# Reshaping a minibinder against a bacterial nuclease-family protein

A tyrosine near the start of the first helix marks the binding site on this target, a bacterial PD-(D/E)XK nuclease superfamily protein. From there, the site runs along a helical surface of hydrophobic and charged side chains. All structures here are predicted, and every effect is computed from them rather than measured.

Target sequence: MTDYQEFLLIFFNEAKAKFFQKEKRNILSGVSERNLCGRLSIYLETLLEKYELENYYSDPEYNRKQNERVKTILDENMEVVTINCDLIVHSRGERMDSDNLIAIEMKKSNRPEAEKISDKLRLRALTKASYDGIWSYDGKAHPEHVCGYQLGIYIEINNDDMNYLIEGFISGEKVFDTIEFF

Starting binder: MTEEEFRRLERMLRNATPAQRARLARIIKAFRPHHGHLSPDRLARLALRLLESMFGFDDWDDD

The two are predicted to dock like this:
Amino acid sequence: MTDYQEFLLIFFNEAKAKFFQKEKRNILSGVSERNLCGRLSIYLETLLEKYELENYYSDPEYNRKQNERVKTILDENMEVVTINCDLIVHSRGERMDSDNLIAIEMKKSNRPEAEKISDKLRLRALTKASYDGIWSYDGKAHPEHVCGYQLGIYIEINNDDMNYLIEGFISGEKVFDTIEFF
Amino acid sequence: MTEEEFRRLERMLRNATPAQRARLARIIKAFRPHHGHLSPDRLARLALRLLESMFGFDDWDDD
């Protein structure tokens, strides 16, 4: 982990701590993963200024169409990975040399294991610095803003145990995990 | 930056271990290539935010 990636992790961890502190009742009420990602994005957005991250944004992932087609990539095992992740921190292309900072996937613990594996495969692909080992099905152009994320975060929320799992991904590899109570 | 915030920053830096101060310095150094130089006031604010996070301070209100 580089020192810059550590900076981004410190930023994320503050937003995450505030999210779990302030949203505890909402989380336990069983609202959707989409709702929870929207709430987390607010805490990330609020902290951008305090961490001097000008012209960066916390965006729940929209379906971006390029040439009116849904984009997919292939991972190093030649498996299809969709490019939509739940939440990103990025410059929206305004800082091309430092555009993609953090990609976040969120799951409830009771979701099928295959969906959890798919989320983690996506984070591995998104944190690679290049399209090496990543292919489009048409064999031509890779989608813009698909990879090069400094940090990938997988969050799994277990309401029954009132805990969450955080797995961190850097350069296509899992580099840490922790379990915390909320 | 308020006078109270400066006092808090000075107190935290005095109480930080040499390792914590070195970690802060490395993070600030790594920030510059990606985001540029900050004015002294903004640099102090960033340093305070990082120290609060590193020491585990919860400065969010409970209300």
């Amino acid at each position: 982990m580089t020192d810059y990636q550590e900076f981004l992790l410190i930023f994320f961890n503050e937003a995450k701590a505030k999210f779990f502190q302030k949203e505890k009742r909402n989380i336990l009420s069983g609202v959707s993963e989409r709702n929870l990602c929207g709430r987390l994005s607010i805490y990330l957005e609020t902290l951008l200024e305090k961490y001097e991250l000008e012209n960066y944004y916390s965006d729940p992932e929209y379906n971006r169409k390029q040439n009116e087609r849904v984009k997919t990539i292939l991972d190093e095992n030649m498996e299809v990975v969709t490019i939509n992740c739940d939440l990103i921190v990025h410059s929206r292309g305004e800082r091309m040399d430092s555009d993609n900072l953090i990609a976040i996937e969120m799951k409830k613990s009771n979701r099928p294991e295959a969906e959890k594996i798919s989320d983690k495969l996506r984070l591995r692909a998104l944190t690679k610095a290049s399209y090496d080992g990543i292919w489009s099905y048409d064999g031509k152009a890779h989608p813009e803003h698909v990879c090069g994320y400094q940090l990938g975060i997988y969050i799994e929320i277990n309401n029954d145990d009132m805990n969450y799992l955080i797995e961190g991904f850097i350069s296509g590899e899992k580099v840490f995990d922790t379990i915390e109570f909320f | 930056m308020t006078e109270e915030e400066f006092r808090r920053l000075e107190r935290m830096l005095r109480n930080a271990t040499p390792a914590q101060r070195a970690r802060l310095a490395r993070i600030i150094k790594a920030f510059r290539p990606h985001h540029g130089h900050l004015s002294p006031d903004r640099l102090a604010r960033l340093a305070l935010r990082l120290l609060e996070s590193m020491f585990g301070f919860d400065d969010w209100d409970d209300d």

Each variant is compared with the parent sequence, the best design so far. Changes are always in the binder and carry forward only where stated.

## The second helix and its neighbors

The first variant combines R23H and H35V. Arg23 forms a salt bridge with target Glu6, while His35 hydrogen-bonds to target Tyr4 and rests against target Leu53 and Tyr56. The pair is predicted to be strongly deleterious. No reliable binding pose emerges, plausibly because histidine is mostly uncharged and valine's side chain cannot hydrogen-bond.

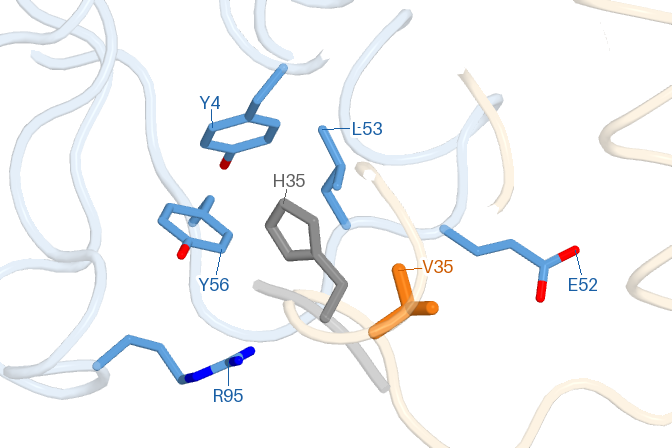
H35V, with the old side chain gray, the new one orange, and target residues including Tyr4, Leu53 and Tyr56 blue. Each close-up shows one of several predicted models, with close polar atoms joined by dashes; some don't hold up in repeat predictions, and the text doesn't count them.

Next come R26H, H35I and S53M. Arg26 pairs with target Asp3, His35 bonds to target Tyr4, and Ser53 grazes target Ile10 and Tyr51. This variant badly underperforms in silico. Its placement is uncertain, and lost polar contacts are one possible cause.

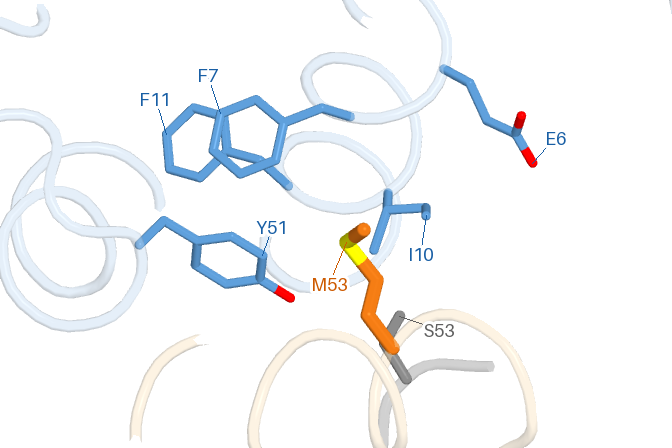
S53M overlaid on the parent's pose, near target Phe7, Ile10 and Tyr51.

R26H returns with R49D, which replaces an arginine touching target Glu14, Lys50 and Tyr51. The modelled interaction gets much weaker, with no dependable pose. Both changes remove a partner for an acidic residue, and Asp49 may also repel target Glu14.

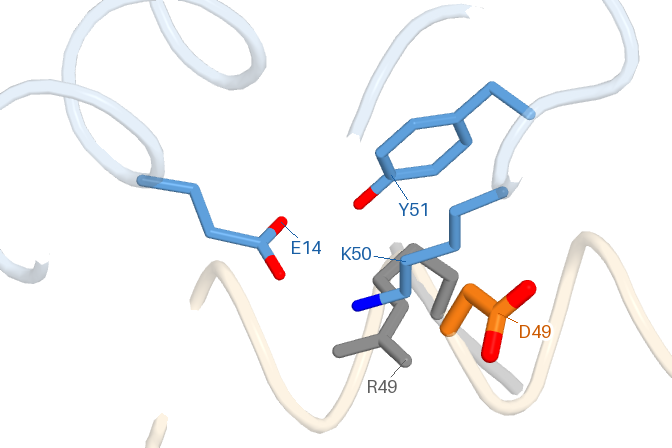
R49D beside target Glu14, Lys50 and Tyr51.

## The binder's loops

H35N alters the partner of target Tyr4, while W60G and D61E alter the tail. Trp60 lies against target Glu14, Lys18 and Leu47; Asp61 has no lasting contact. The variant is predicted to bind more weakly. Asn35 keeps the hydrogen bond, but packing disappears at positions 35 and 60, suggesting that one or both rings matter.

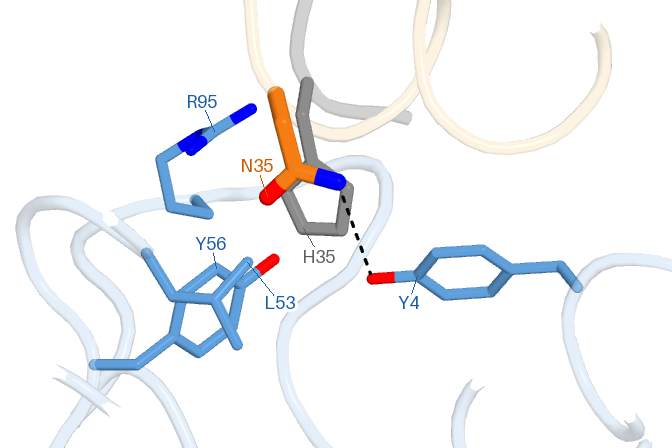
H35N among target Tyr4, Leu53, Tyr56 and Arg95.

H37P and L43R change a loop residue and a third-helix residue, neither in steady contact with the target. This variant outperforms in silico and becomes the parent sequence. The new side chains also make no steady contact, though binder Phe31 now reaches target Tyr4. Proline may stiffen the loop and arginine may suit solvent exposure, but the contacts offer no direct explanation.

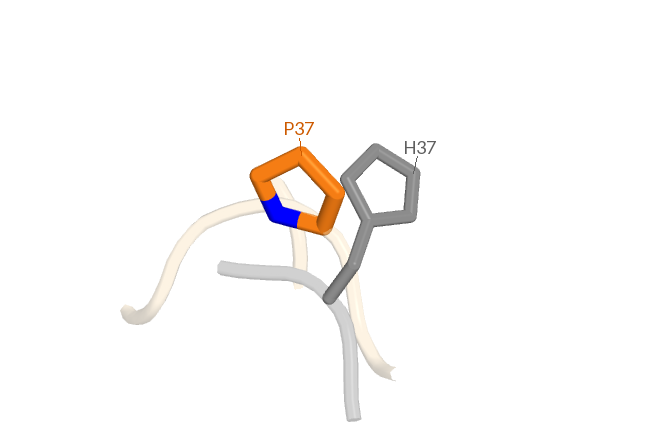
H37P, with no target residue close enough to be drawn.

## Around target Phe7 and Ile10

M12G, F31V and S53Q come together. Met12 is outside the interface, Phe31 lies against target Tyr4 and Phe7, and Ser53 now hydrogen-bonds to target Glu14. The combination is predicted to be deleterious. Val31 keeps only target Phe7, while Gln53 touches target Ile10 and Glu14 without the hydrogen bond. Valine may be too small to fill the ring's space.

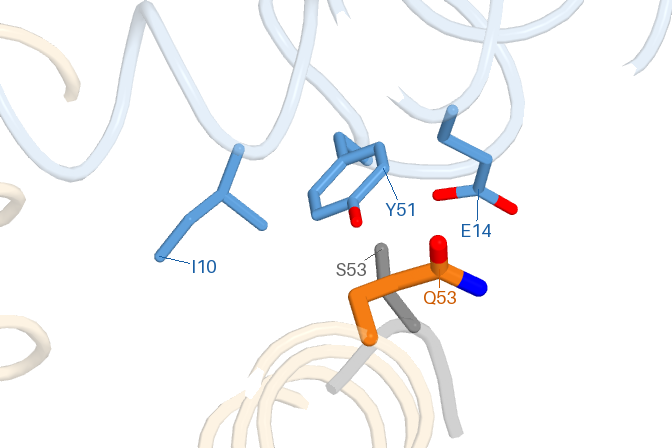
S53Q beside target Ile10, Glu14 and Tyr51.

F31V and S53Q are then tried with Met12 intact. The modelled interaction gets far weaker. Gln53 does bond to target Glu14, but Val31 again misses target Tyr4, and binder Leu50 leaves target Tyr51. The contacts do not explain why the version with M12G suffers less.

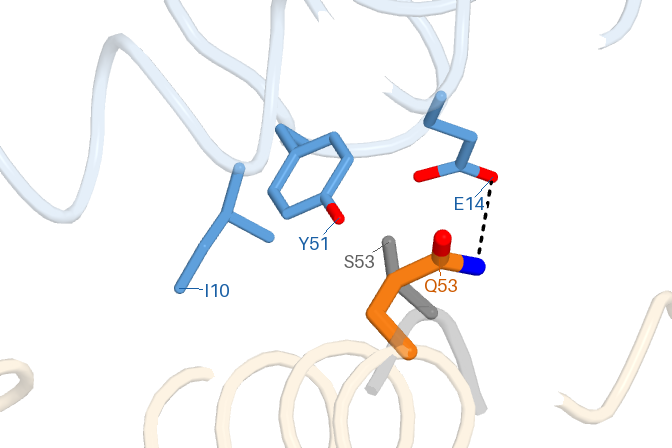
S53Q with target Ile10, Glu14 and Tyr51.

Another variant joins F31V and S53Q with W60G, removing a ring that now touches target Lys18, Tyr43, Thr46 and Leu47. It underperforms by a wide margin in silico. Val31 reaches both target Tyr4 and Phe7 here, but Gly60 holds nothing, so reduced hydrophobic burial is a likely contributor.

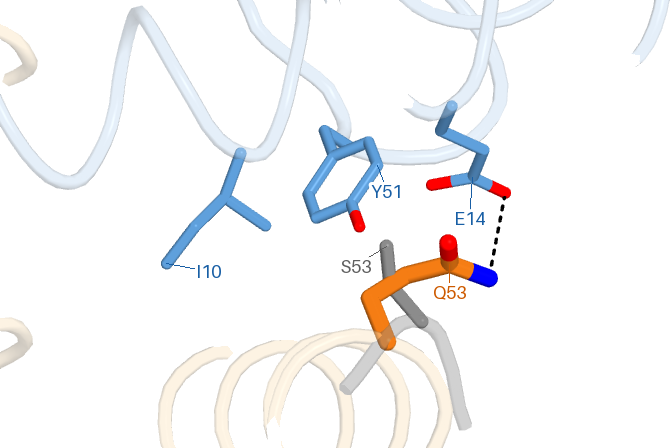
S53Q facing target Ile10, Glu14 and Tyr51.

## The charged borders and nearby tyrosines

R23A and R26Y replace the partners of target Glu6 and Asp3, while L50V shortens a leucine touching target Phe7, Ile10 and Tyr51. Predicted binding is far weaker, and the binder finds no convincing position. Lost charge pairing, thinner packing or both could be responsible.

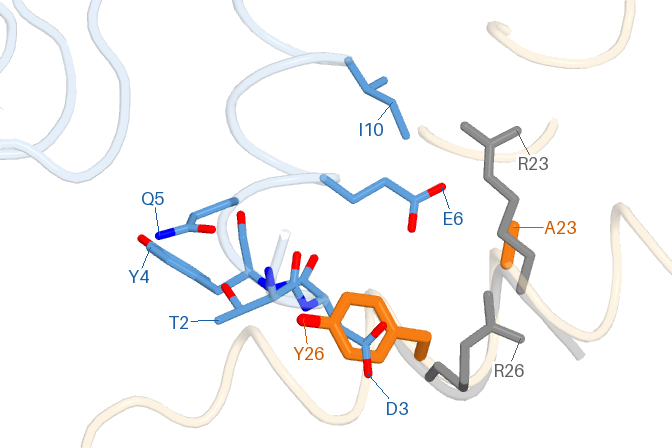
R26Y and R23A overlaid on the parent's pose, near target Asp3, Tyr4 and Glu6.

R42L and R49G act on the third helix. Arg42 engages the side chain and backbone of target Glu52, and Arg49 lies along target Lys50 and Tyr51. These changes are predicted to be highly deleterious, leaving the pose unresolved. Leucine cannot form a salt bridge, and glycine may loosen the helix.

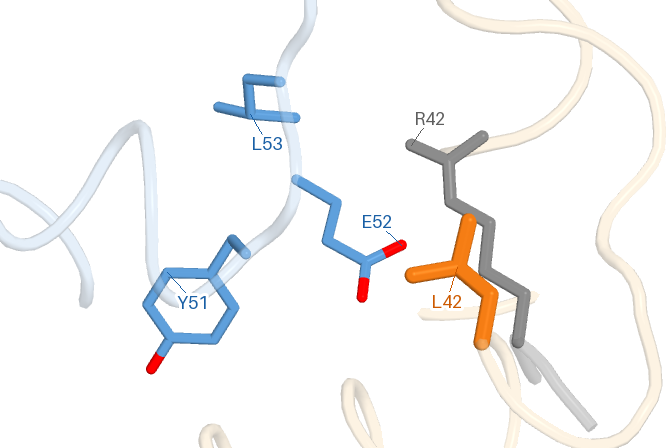
R42L near target Tyr51, Glu52 and Leu53.

A30L enlarges an alanine set against target Asp3 and Tyr4, and D58E lengthens an aspartate paired with target Lys18. The variant fares much worse in silico and has no trustworthy pose. Since D58E preserves charge, crowding by leucine seems the likelier cause, though neither change is tested alone.

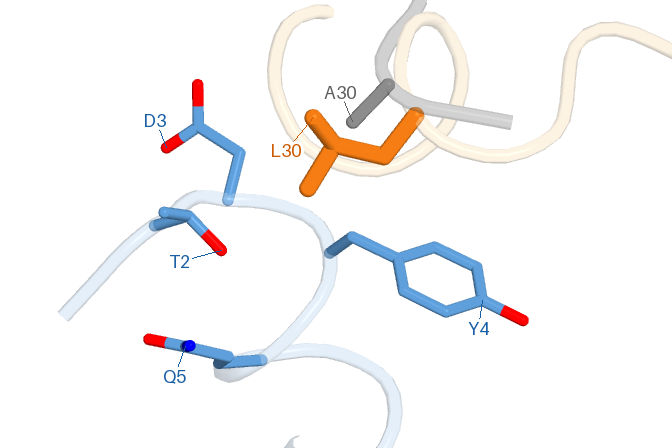
A30L overlaid on the parent's pose, beside target Thr2, Asp3, Tyr4 and Gln5.

H35N, S53Q and W60G revisit residues touching target Tyr4, Glu14 and the Leu47 patch, respectively. The modelled interaction weakens sharply. Asn35 retains only its hydrogen bond, Gly60 loses contact, and Gln53 touches target Ile10 and Glu14. That added packing apparently cannot offset the losses.

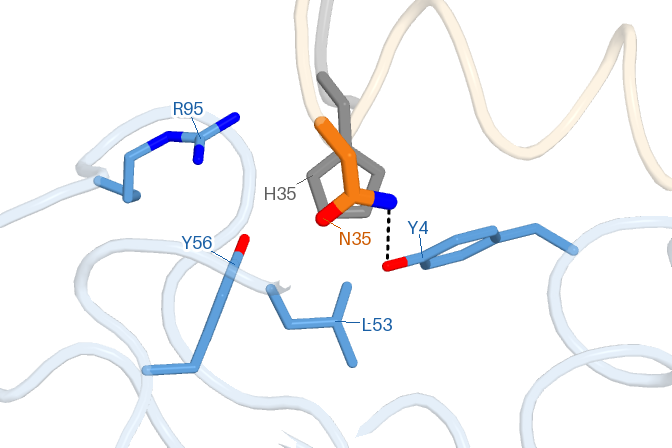
H35N beside target Tyr4, Leu53, Tyr56 and Arg95.

R49L replaces the arginine lying along target Lys50 and Tyr51, and E52A replaces the binder's own Glu52, which only brushes that lysine. The variant is predicted to bind much more weakly. Leu49 keeps the packing but lacks the backbone hydrogen bond with target Tyr51, hinting that hydrophobic contact alone is insufficient here.

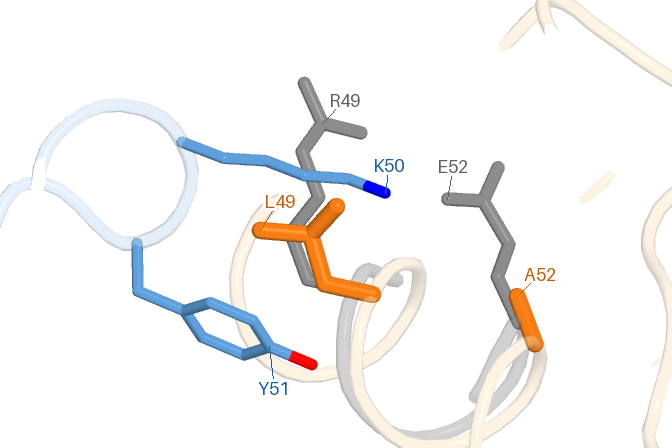
R49L and E52A with target Lys50 and Tyr51.

## The target Ser98 edge and the binder's tail

H34I, S53Q and D59T span the interface. His34 touches target Tyr4 and bonds to target Ser98, Ser53 bonds to target Glu14, and Asp59 has no regular partner. The set is predicted to be beneficial and becomes the parent sequence. Ile34 rests against target Tyr4 and Ser98, while Gln53 keeps the hydrogen bond and adds packing with target Ile10 and Glu14. In the tail, Thr59 bonds to target Lys50 and binder Asp62 pairs with target Lys18. Any of these could contribute.

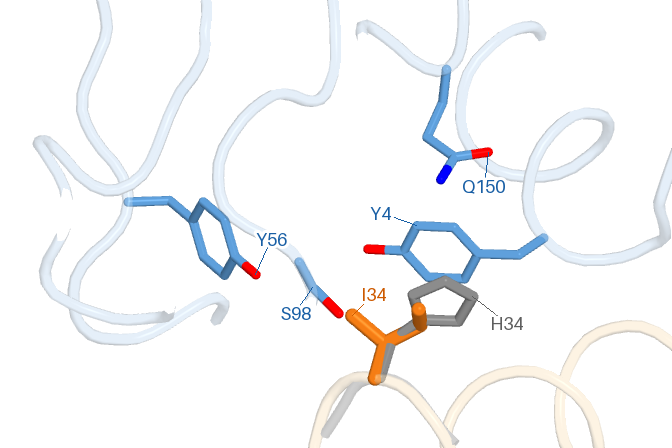
H34I among target Tyr4, Tyr56, Ser98 and Gln150.

N15S and D61L change residues without steady target contacts, while I34H restores histidine beside target Tyr4 and Ser98. The modelled interaction gets weaker. His34 regains its hydrogen bond, but binder Asp62 loses its salt bridges to target Lys18 and Lys22, perhaps because Leu61 shifts the tail.

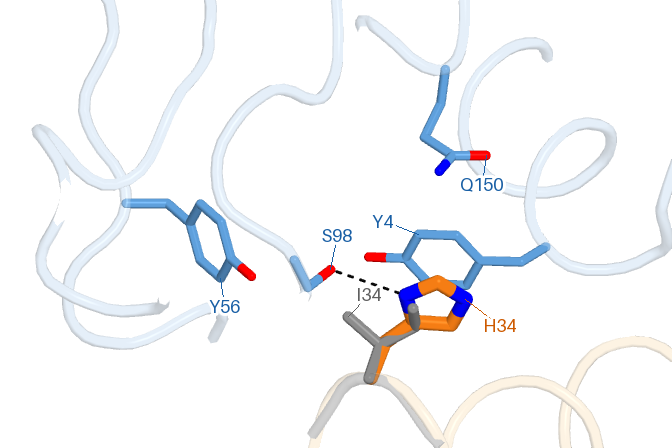
I34H near target Tyr4, Tyr56, Ser98 and Gln150.

F31V and I34H both change residues that touch target Tyr4. This pair greatly underperforms in silico. His34 bonds to target Arg95 and Ser98, yet Val31 loses target Tyr4 and binder Thr59 releases target Lys50. The missing aromatic ring is again a suspect.

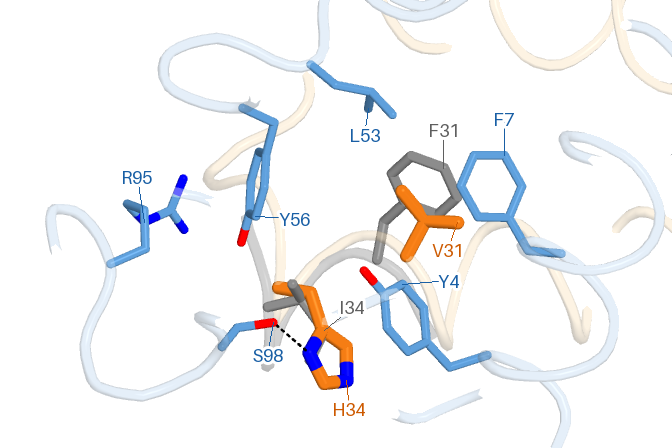
I34H and F31V with target Tyr4, Phe7, Arg95 and Ser98.

F6R and N15S, both outside the interface, accompany I34H beside target Tyr4 and Ser98. The result is predicted to be neutral, and the parent sequence stays. His34 touches the tyrosine and bonds to the serine, with other contacts unchanged, suggesting that position 34 accepts either side chain.

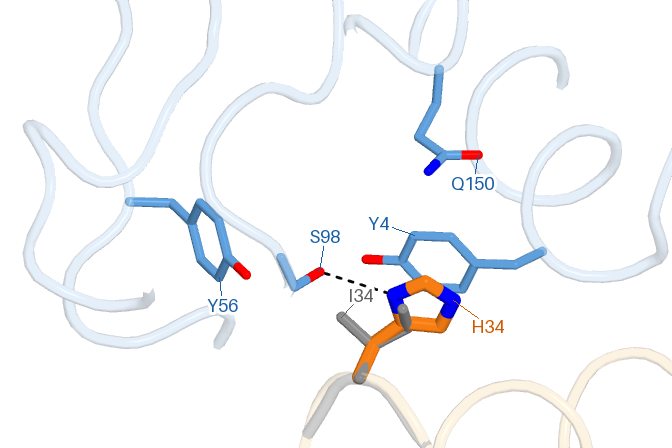
I34H beside target Tyr4, Tyr56, Ser98 and Gln150.

F31V and I34H recur with D62N, which neutralizes the partner of target Lys18 and Lys22. The variant is predicted to bind more weakly. Val31 keeps only target Phe7, and Asn62 disengages. Either loss could matter, though the contacts leave unexplained why the drop is milder than without D62N.

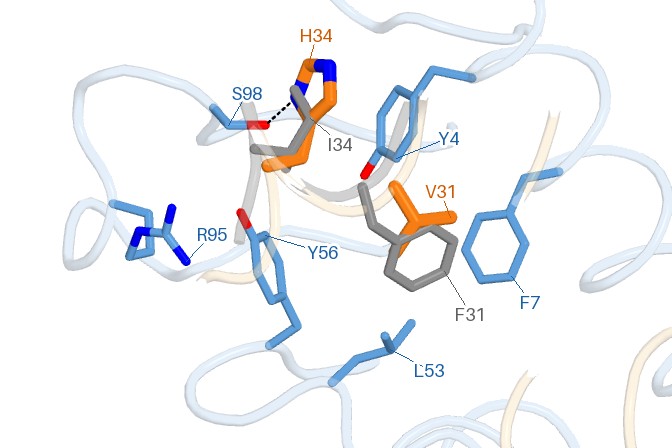
I34H and F31V among target Tyr4, Phe7, Arg95 and Ser98.

## The whole interface

The best design carries H34I, H37P, L43R, S53Q and D59T. It has a confidently modelled interface and far outperforms the starting binder in silico.

Final binder: MTEEEFRRLERMLRNATPAQRARLARIIKAFRPIHGPLSPDRRARLALRLLEQMFGFDTWDDD

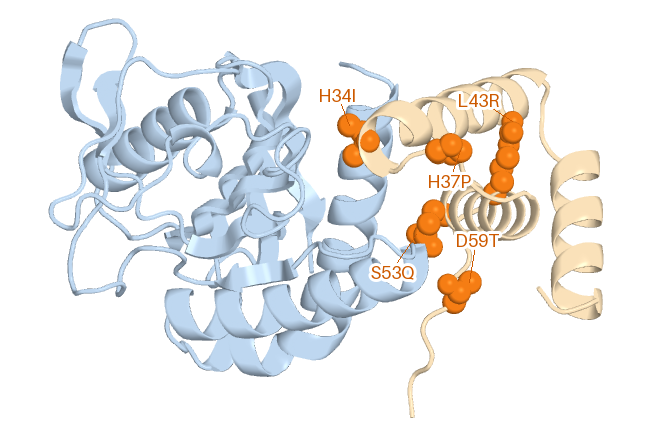
The final complex, with the target pale blue, the binder pale orange, and side chains that differ from the start as orange spheres.

Because changes come in groups, preferences at single positions are inferences. Around target Tyr4 and Phe7, the predictions favor a small Ala30, an aromatic Phe31 and a His35 that both packs and hydrogen-bonds, with isoleucine or histidine at position 34. Binder Ile27 and Leu50 extend the hydrophobic cover. Gln53 can reach target Ile10 and Glu14, but does not rescue variants that lose Phe31 or Trp60.

At the borders, the predictions favor binder arginines 23, 26 and 42 opposite target Glu6, Asp3 and Glu52, respectively, and Arg49 along target Tyr51. In the tail, they favor a bulky Trp60 and acidic side chains near target Lys18 and Lys22. They disfavor combinations that remove those arginines, shrink the rings at binder positions 31, 35 or 60, or enlarge Ala30.